Fitting a nanobody to the helical face of an Hpt domain

The site on this Hpt domain-containing protein, from an unclassified Psychrosphaera, posed a problem of mixed chemistry. Leucine, isoleucine and methionine lay among serines and asparagine on a largely helical surface, so a binder had to cover greasy side chains without stranding their polar neighbors. All structures and binding effects described here were computed, and none was measured.

Target sequence: MAIDGISQIDGFDTGLGIKNCMDDESLYLSIVGMYVTQLKQNVIDLQAQFDLSDWESYGKTCHSIKGASASVGAVKIQQESSVLEAAGKNSDELTISDLHNEFLQLLSTTYEALESL

Starting nanobody, numbered sequentially along the chain: QVQLVESGGGLVQPGGSLRLSCAASGSTSGVIIMGWYRQAPGKQRELVAHILSNGYTLYADSVKGRFTISRDNAKNTVYLQMNSLKPEDTAVYYCNEVYGRDDDDGFYPYFNESSWGQGTQVTVSS

A model of the two together, with the target as the first chain:
């Protein structure tokens, strides 16, 4: 699994992620592995929360995605999860409905790309 | 202060096996990654294996299929089973723990918050 492969995924700043890991590339790769596991569970949770109209939990799940994404340098997911976190906190179901499927596709495409490396 | 103590190193013939152990004394609260690094003379320290709090493992390409990392949470101990040893595996092996956060705000290591053992020598020679 090479850093170059991760850097080619849209919305990843591996320089930032590696810096967050004490400039240790091997540590960074381990943290990315943990991130993949989290994203898989997040997709499951977000779909369940969406189906139940549980916007508070939806917002909390997006908050968690935002923090984990910042740690690994996944800046695109970080930005989009920040928008949906705020929508969840405000029970803004129109915004959530507009963005939900595309967001889950982004998460799923991302963890699949990371796993293929 | 957490102290990490490695054991199980020694001299072994090529093709042989060793099992390294790393026992942690003190609080292990907040440990999110445990691992093994090694350093051969004249080379930089390199990752051998990590095991994360969720069970995910990562191995250096040079040891995949030959080495296995595992942990015993009840004993605060991490192990490295080394099979099919080669002369190029000769190095000082260091245990490492990385502290960090794994909660609903995300997961990431704390900067400058890791612990290292003093190392155990592994020598693979006929």
């Amino acid at each position: 699994m090479a850093i170059d492969g991760i850097s080619q995924i849209d919305g990843f700043d591996t320089g930032l992620g590696i810096k967050n890991c004490m400039d240790d590339e091997s540590l960074y790769l381990s943290i990315v592995g943990m991130y993949v596991t989290q994203l898989k569970q997040n997709v499951i949770d977000l779909q369940a929360q969406f189906d139940l109209s549980d916007w508070e939990s939806y917002g909390k799940t997006c908050h968690s995605i935002k923090g984990a994404s910042a740690s690994v340098g996944a800046v695109k997911i970080q930005q989009e999860s920040s928008v949906l976190e705020a929508a969840g906190k405000n029970s803004d179901e129109l915004t959530i409905s507009d963005l939900h499927n595309e967001f889950l596709q982004l998460l799923s495409t991302t963890y699949e790309a990371l796993e293929s490396l | 202060q957490v102290q990490l103590v490695e054991s199980g190193g020694g001299l072994v013939q090529p093709g042989g096996s060793l099992r390294l152990s790393c026992a942690a004394s003190g609080s292990t609260s907040g440990v999110i990654i445990m691992g093994w690094y090694r350093q051969a003379p004249g080379k930089q320290r390199e990752l051998v294996a990590h095991i994360l709090s969720n069970g995910y493992t990562l191995y250096a390409d040079s040891v995949k299929g030959r080495f296995t990392i595992s942990r015993d949470n009840a004993k605060n101990t991490v192990y490295l089973q080394m099979n099919s040893l080669k002369p190029e595996d000769t190095a000082v092996y260091y245990c490492n723990e990385v502290y960090g956060r794994d909660d609903d705000d995300g997961f990431y290591p704390y900067f400058n918050e890791s612990s290292w053992g003093q190392g155990t020598q592994v020598t693979v020679s006929s």

In the starting model, the binder's Ile33 in CDR1 rested on target Leu27 and Ile31. CDR2 covered target Leu27 to Met34, with binder His50 hydrogen-bonded to Ser30, while CDR3 reached target Asn20, His63 and Ser71. This design was the initial running best, and every substitution was made in the binder.

Per the model, Val98Ile with Tyr108Thr, both in CDR3, probably left recognition of the target intact. Ile98 touched target Leu27 as valine had, and Thr108 hydrogen-bonded to target Ser71, which tyrosine had only grazed. Binder contacts with target Met34 and Asn20 were lost elsewhere, perhaps offsetting that bond. Neither substitution was kept.

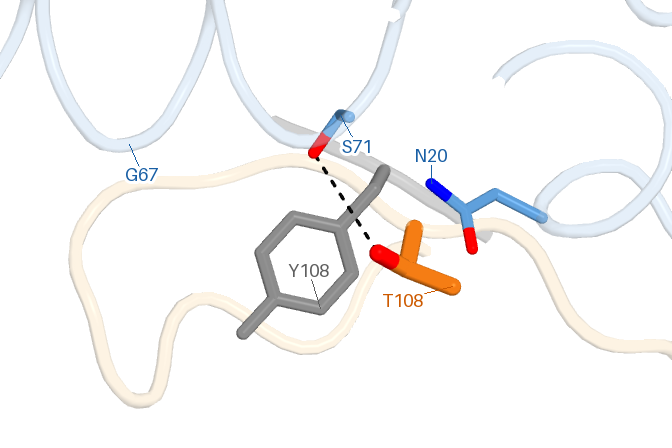
Tyr108Thr near target Asn20, Gly67 and Ser71, with the old side chain gray, the new one orange and target residues blue. Here and below, any dashes link polar atoms that lie close in one sampled model; the text goes by what most predictions agree on, which may be fewer bonds.

With Ile33Tyr in CDR1 and Asp102Gln in CDR3, the binder was predicted to bind less tightly, and both were discarded. Ile33 had fitted against target Leu27 and Ile31, whereas Asp102 had only brushed Met34. A bulky ring may have crowded that patch, but no reliable pose emerged to show it.

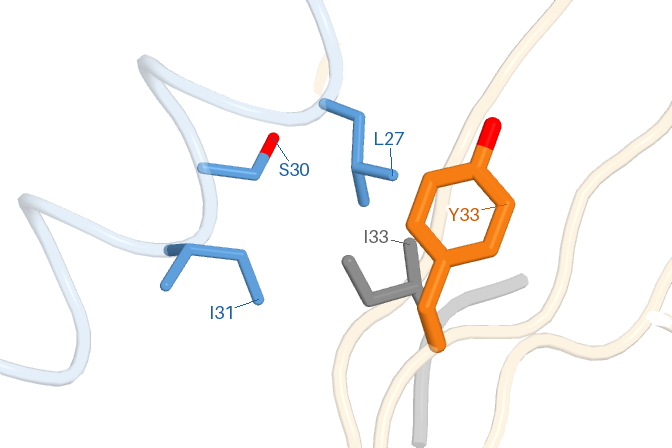
Ile33Tyr beside target Leu27, Ser30 and Ile31.

When it came to Asp104Asn and Phe111Arg in CDR3, predicted binding got worse, and the pair was dropped. Asp104 had made a backbone hydrogen bond with target Ser64, and Phe111 had leaned on target Lys19 and Asn20. Arginine near a lysine could be unfavorable, although the candidate's placement was too uncertain to tell.

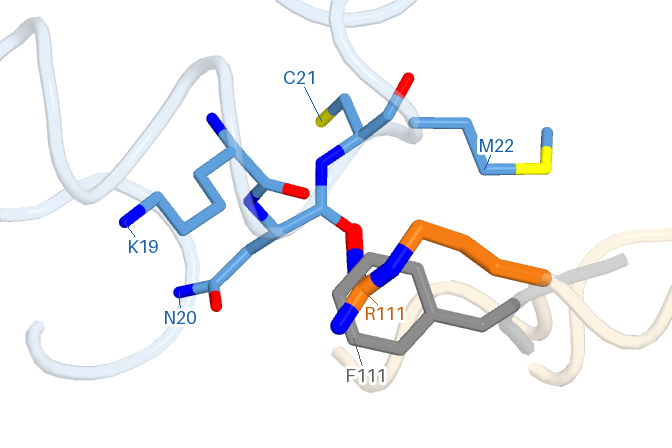
Phe111Arg near target Lys19, Asn20, Cys21 and Met22.

The Leu58Glu and Phe111Trp changes hurt modelled binding and were not retained. Leu58 in CDR2 had covered target Leu29 and Ser30, where a carboxylate might be poorly accommodated, and tryptophan enlarged the ring next to target Lys19 and Asn20. Without a trustworthy pose, either could have been responsible.

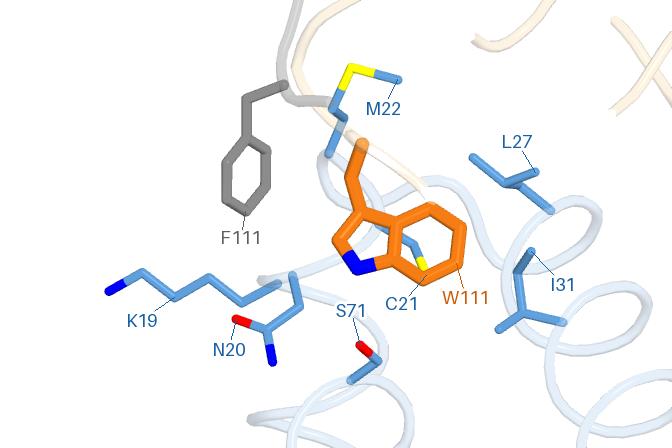
Phe111Trp with target Lys19 to Met22, Leu27, Ile31 and Ser71.

Per the model, Tyr110Arg in CDR3 probably left recognition unchanged. Tyrosine had scarcely reached target Met22, and arginine found no lasting partner. The binder's hydrogen bonds to target Asp24 and His63 disappeared, as did Ile33's contact with Ile31, suggesting that none was essential. Tyr110 stayed.

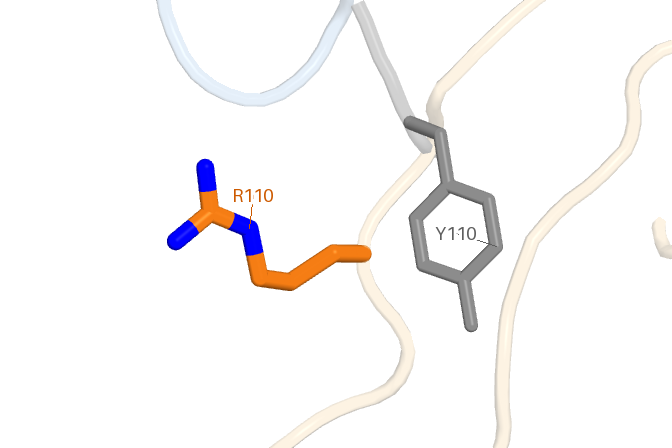
Tyr110Arg, with the old binder laid onto the new pose and no target residue close enough to draw.

With Phe107Ile in CDR3, the binder was expected to bind about as tightly. Phenylalanine had covered target Ile31 and Met34 and made a backbone hydrogen bond with Ser71, while isoleucine merely skimmed Gln38. Binder Tyr108 gained target Ala68, but contacts with Asp24, Ser26 and His63 vanished. The contacts did not explain the even outcome, and Phe107 remained.

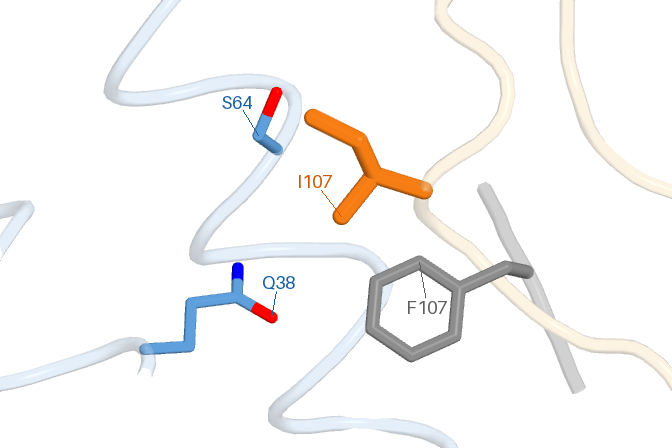
Phe107Ile near target Gln38 and Ser64, with the old binder laid onto the new pose.

For Asp105Asn together with Phe107Ile, predicted binding stayed roughly where it was. The pair removed the charge from the CDR3 residue that had hydrogen-bonded to target His63, along with the ring over Ile31 and Met34. The pose was uncertain, so any replacement contacts were unknown, and the running best stood.

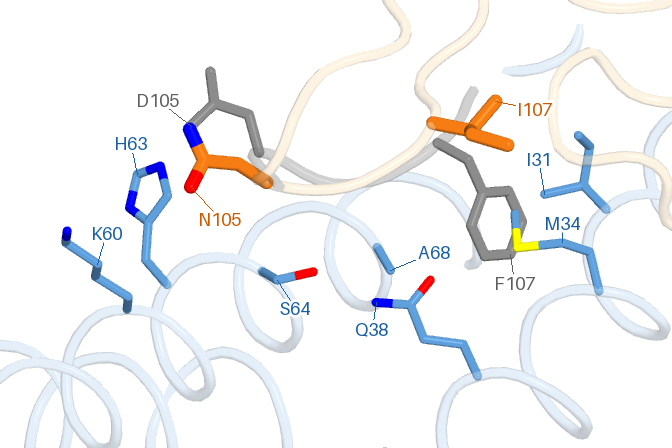
Phe107Ile and Asp105Asn with target Ile31, Met34, Gln38, Lys60, His63, Ser64 and Ala68.

The Asp103Val and Asp104Ile changes in CDR3 were about neutral for computed binding and were set aside. Position 103 had no stable partner before or after, and Ile104 only grazed target Ser64 in place of the backbone bond. Binder Phe111 took over target Ile31 from Phe107, and the bonds to His63 and Ser71 lapsed. These two acidic side chains seemed dispensable.

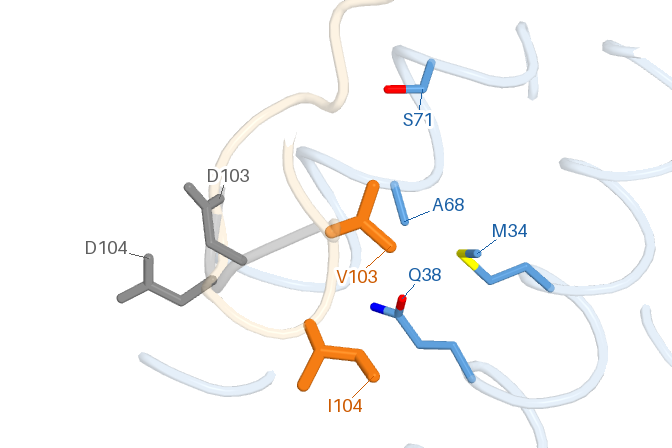
Asp104Ile and Asp103Val with target Met34, Gln38, Ala68 and Ser71, the old binder laid onto the new pose.

Per the model, Phe107Leu with Asn112Lys in CDR3 probably left recognition much as it was. Leucine kept a hydrophobic side chain where the ring had met target Ile31 and Met34, and Asn112 had hardly touched Met22. No dependable pose was obtained, and neither was carried forward.

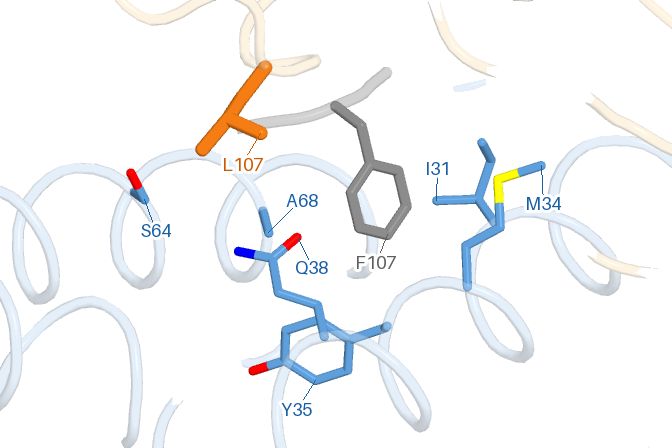
Phe107Leu with target Ile31, Met34, Tyr35, Gln38, Ser64 and Ala68.

With Ile33Val and Asp104Asn, the binder was predicted to bind far more tightly, and this candidate became the running best. Val33, shorter by a methyl group, kept target Leu27 and gave up Ile31, which binder Leu52 picked up. Asn104 lost the Ser64 bond and only brushed target His63, while binder Asp105 and Phe107 lost their hydrogen bonds and Phe107 left Ile31. A smaller residue at 33 may have let the helix seat better, but the contacts did not account for so large a gain, and neither substitution was tested alone.

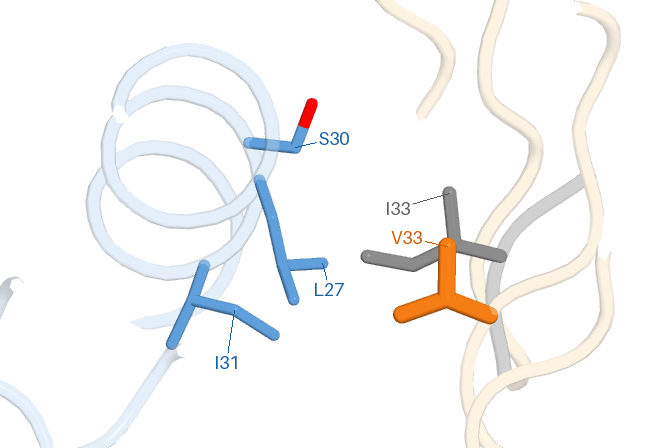
Ile33Val beside target Leu27, Ser30 and Ile31.

Turning to Leu52Val in CDR2 with Asn104Asp, predicted binding got better, and both were adopted. Val52 held target Ser30 and Met34 but released Ile31, and the restored Asp104 grazed His63 just as asparagine had. Binder His50 gained target Ser26, and Phe107 gained Tyr35 and Ala68. Asn104 was evidently unnecessary, and the shorter side chain at 52 plausibly eased the approach of its neighbors.

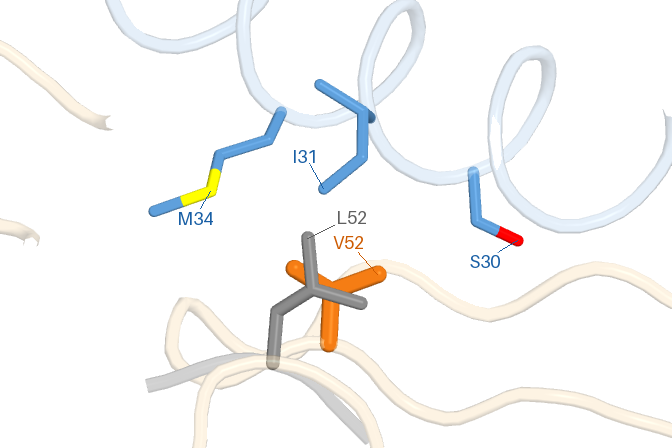
Leu52Val beside target Ser30, Ile31 and Met34.

The Asp103Arg and Phe111Leu changes helped modelled binding and entered the running best. Position 103 still lacked a steady partner. Phe111 had touched only target Asn20, whereas Leu111 formed a main-chain hydrogen bond with it and nestled against Cys21, Met22, Leu27 and Ile31. Binder Tyr108 gained target Gln38 and Ala68, and Tyr110 gained Ser71, while Phe107 left Tyr35 and Ala68 and Val98 left Met22. Leucine probably suited this hydrophobic patch better than a rigid ring, though the charge reversal could also have contributed.

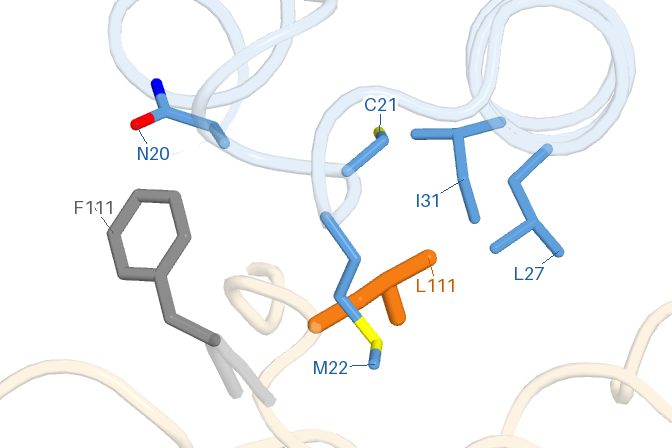
Phe111Leu with target Asn20, Cys21, Met22, Leu27 and Ile31, the old binder laid onto the new pose.

Per the model, Ser53Ala in CDR2 with Phe107Asp probably impaired recognition severely, and both were rejected. Ala53 lost serine's faint contact with target Met34. Phe107 had by then lain across target His63, Ser64 and Gly67, but aspartate offered only a backbone hydrogen bond with Ser64. Binder Ile32 gained target Met34, while Tyr108 left Gln38 and Ala68 and Leu111 left Met22. Trading a broad ring for a small charged group seemed the likelier cause.

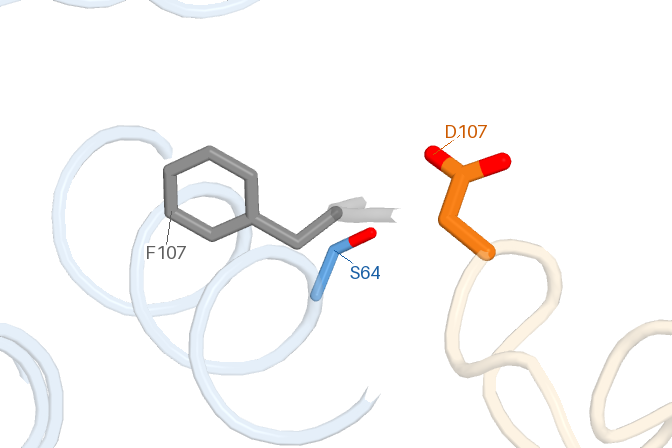
Phe107Asp near target Ser64, with the old binder laid onto the new pose.

With Asn54Ser in CDR2 and Phe107Leu, the binder was expected to bind far less tightly, and neither was kept. Asn54 had rested on target Met34, and Phe107 on His63, Ser64 and Gly67. Leucine had been tolerated earlier, so the ring may have mattered more in its new location, or shortening residue 54 was costly. The unreliable pose left this open.

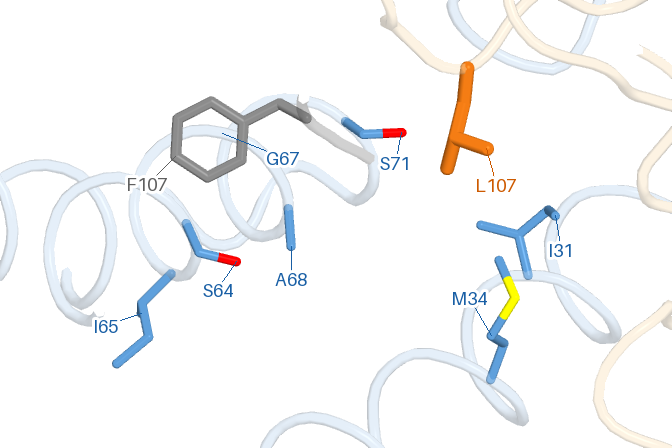
Phe107Leu with target Ile31, Met34, Ser64, Ile65, Gly67, Ala68 and Ser71, the variant laid onto the earlier pose.

As for Tyr56Gly in CDR2 with Tyr110Phe, predicted binding got much worse, and the running best was unchanged. Glycine removed a ring from target Ser30 and Gly33, and phenylalanine removed the hydroxyl from a residue contacting target Asn20, Ala70 and Ser71. Uncovering the flat surface at Gly33 was a plausible cost, but no credible pose was available to check it.

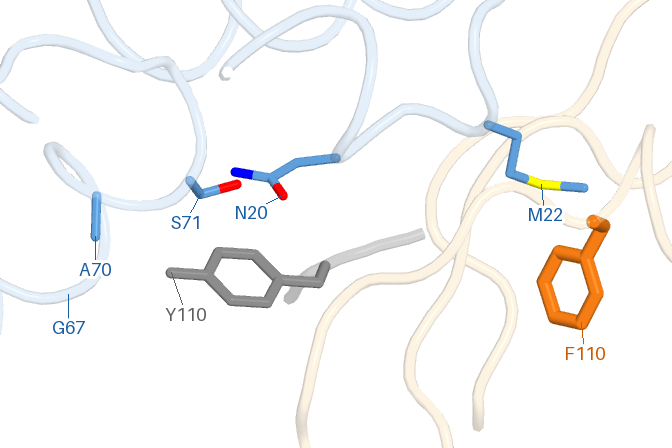
Tyr110Phe with target Asn20, Met22, Gly67, Ala70 and Ser71, the variant laid onto the earlier pose.

The Val52Thr change helped computed binding and was carried forward. Threonine, similar in shape to valine but bearing a hydroxyl, kept target Ser30 and Met34 as the pose shifted. Binder Ile32 gained Met34, and Asn54 hydrogen-bonded to the Met34 backbone and reached Thr37. Binder Tyr108 left target Gln38 and Ala68, and Tyr110 left Asn20. The gain belonged to this single substitution, perhaps because a partly polar residue suited the boundary between serine and methionine.

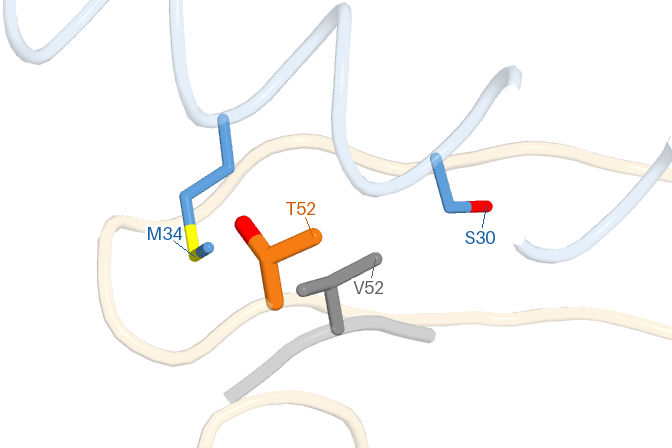
Val52Thr beside target Ser30 and Met34.

Per the model, Tyr108Pro with Leu111Ile probably impaired recognition, and both were discarded. Tyr108 had spanned target Asn20, Ala70 and Ser71, while proline kept only Asn20. Ile111 touched target Met22 as leucine had. Binder Phe107 lost its main-chain hydrogen bond to target Gly67, suggesting that proline had distorted the loop as well as covering less surface.

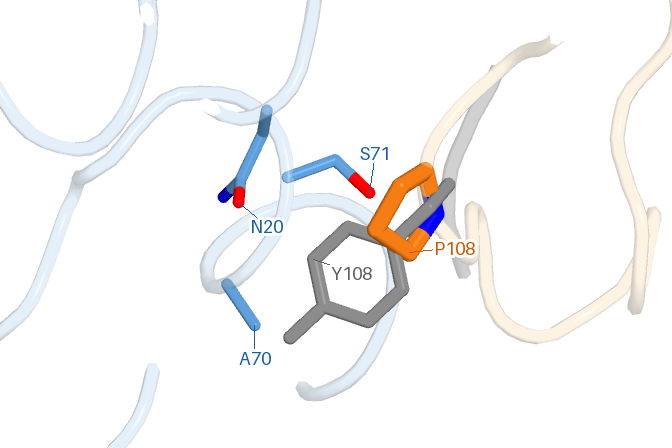
Tyr108Pro near target Asn20, Ala70 and Ser71.

The best design overall carried Ile33Val, Leu52Thr, Asp103Arg and Phe111Leu. It was predicted to bind far better than the start, with a confidently modelled interface.

Final sequence: QVQLVESGGGLVQPGGSLRLSCAASGSTSGVIVMGWYRQAPGKQRELVAHITSNGYTLYADSVKGRFTISRDNAKNTVYLQMNSLKPEDTAVYYCNEVYGRDRDDGFYPYLNESSWGQGTQVTVSS

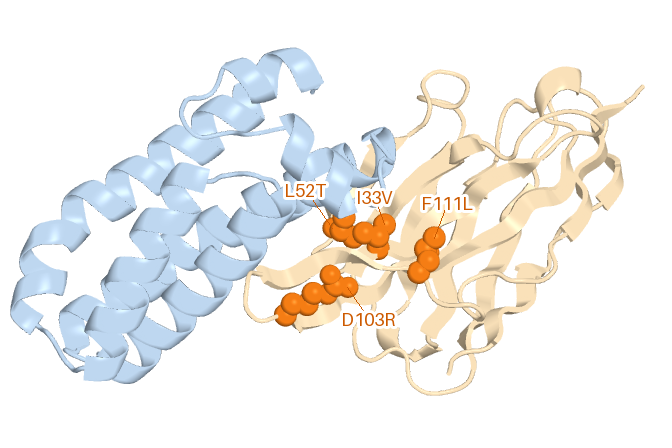
The final complex, with the target pale blue, the binder pale orange and side chains that differ from the start as orange spheres.

Along the target helix from Ser26 to Thr37, the predictions favored compact binder side chains: valine at 33 against Leu27 and threonine at 52 against Ser30 and Met34. Around them, binder His50 and Asn54 supplied hydrogen bonds, Tyr56 covered Gly33, and Ile32, Leu58 and Val98 added hydrophobic packing. In CDR3 they favored Phe107 over target Gly67, with backbone bonds to Gly67 and Ser71, Tyr108 across Asn20, Ala70 and Ser71, Pro109 against Cys21 and Leu27, and leucine at 111 beside Met22. Binder positions 103 and 104 appeared permissive. The changes to avoid, all inferred from paired substitutions, were a large ring at 33, glutamate at 58, arginine or tryptophan at 111, proline at 108, and loss of the ring at 56 or, once it lay over Gly67, at 107.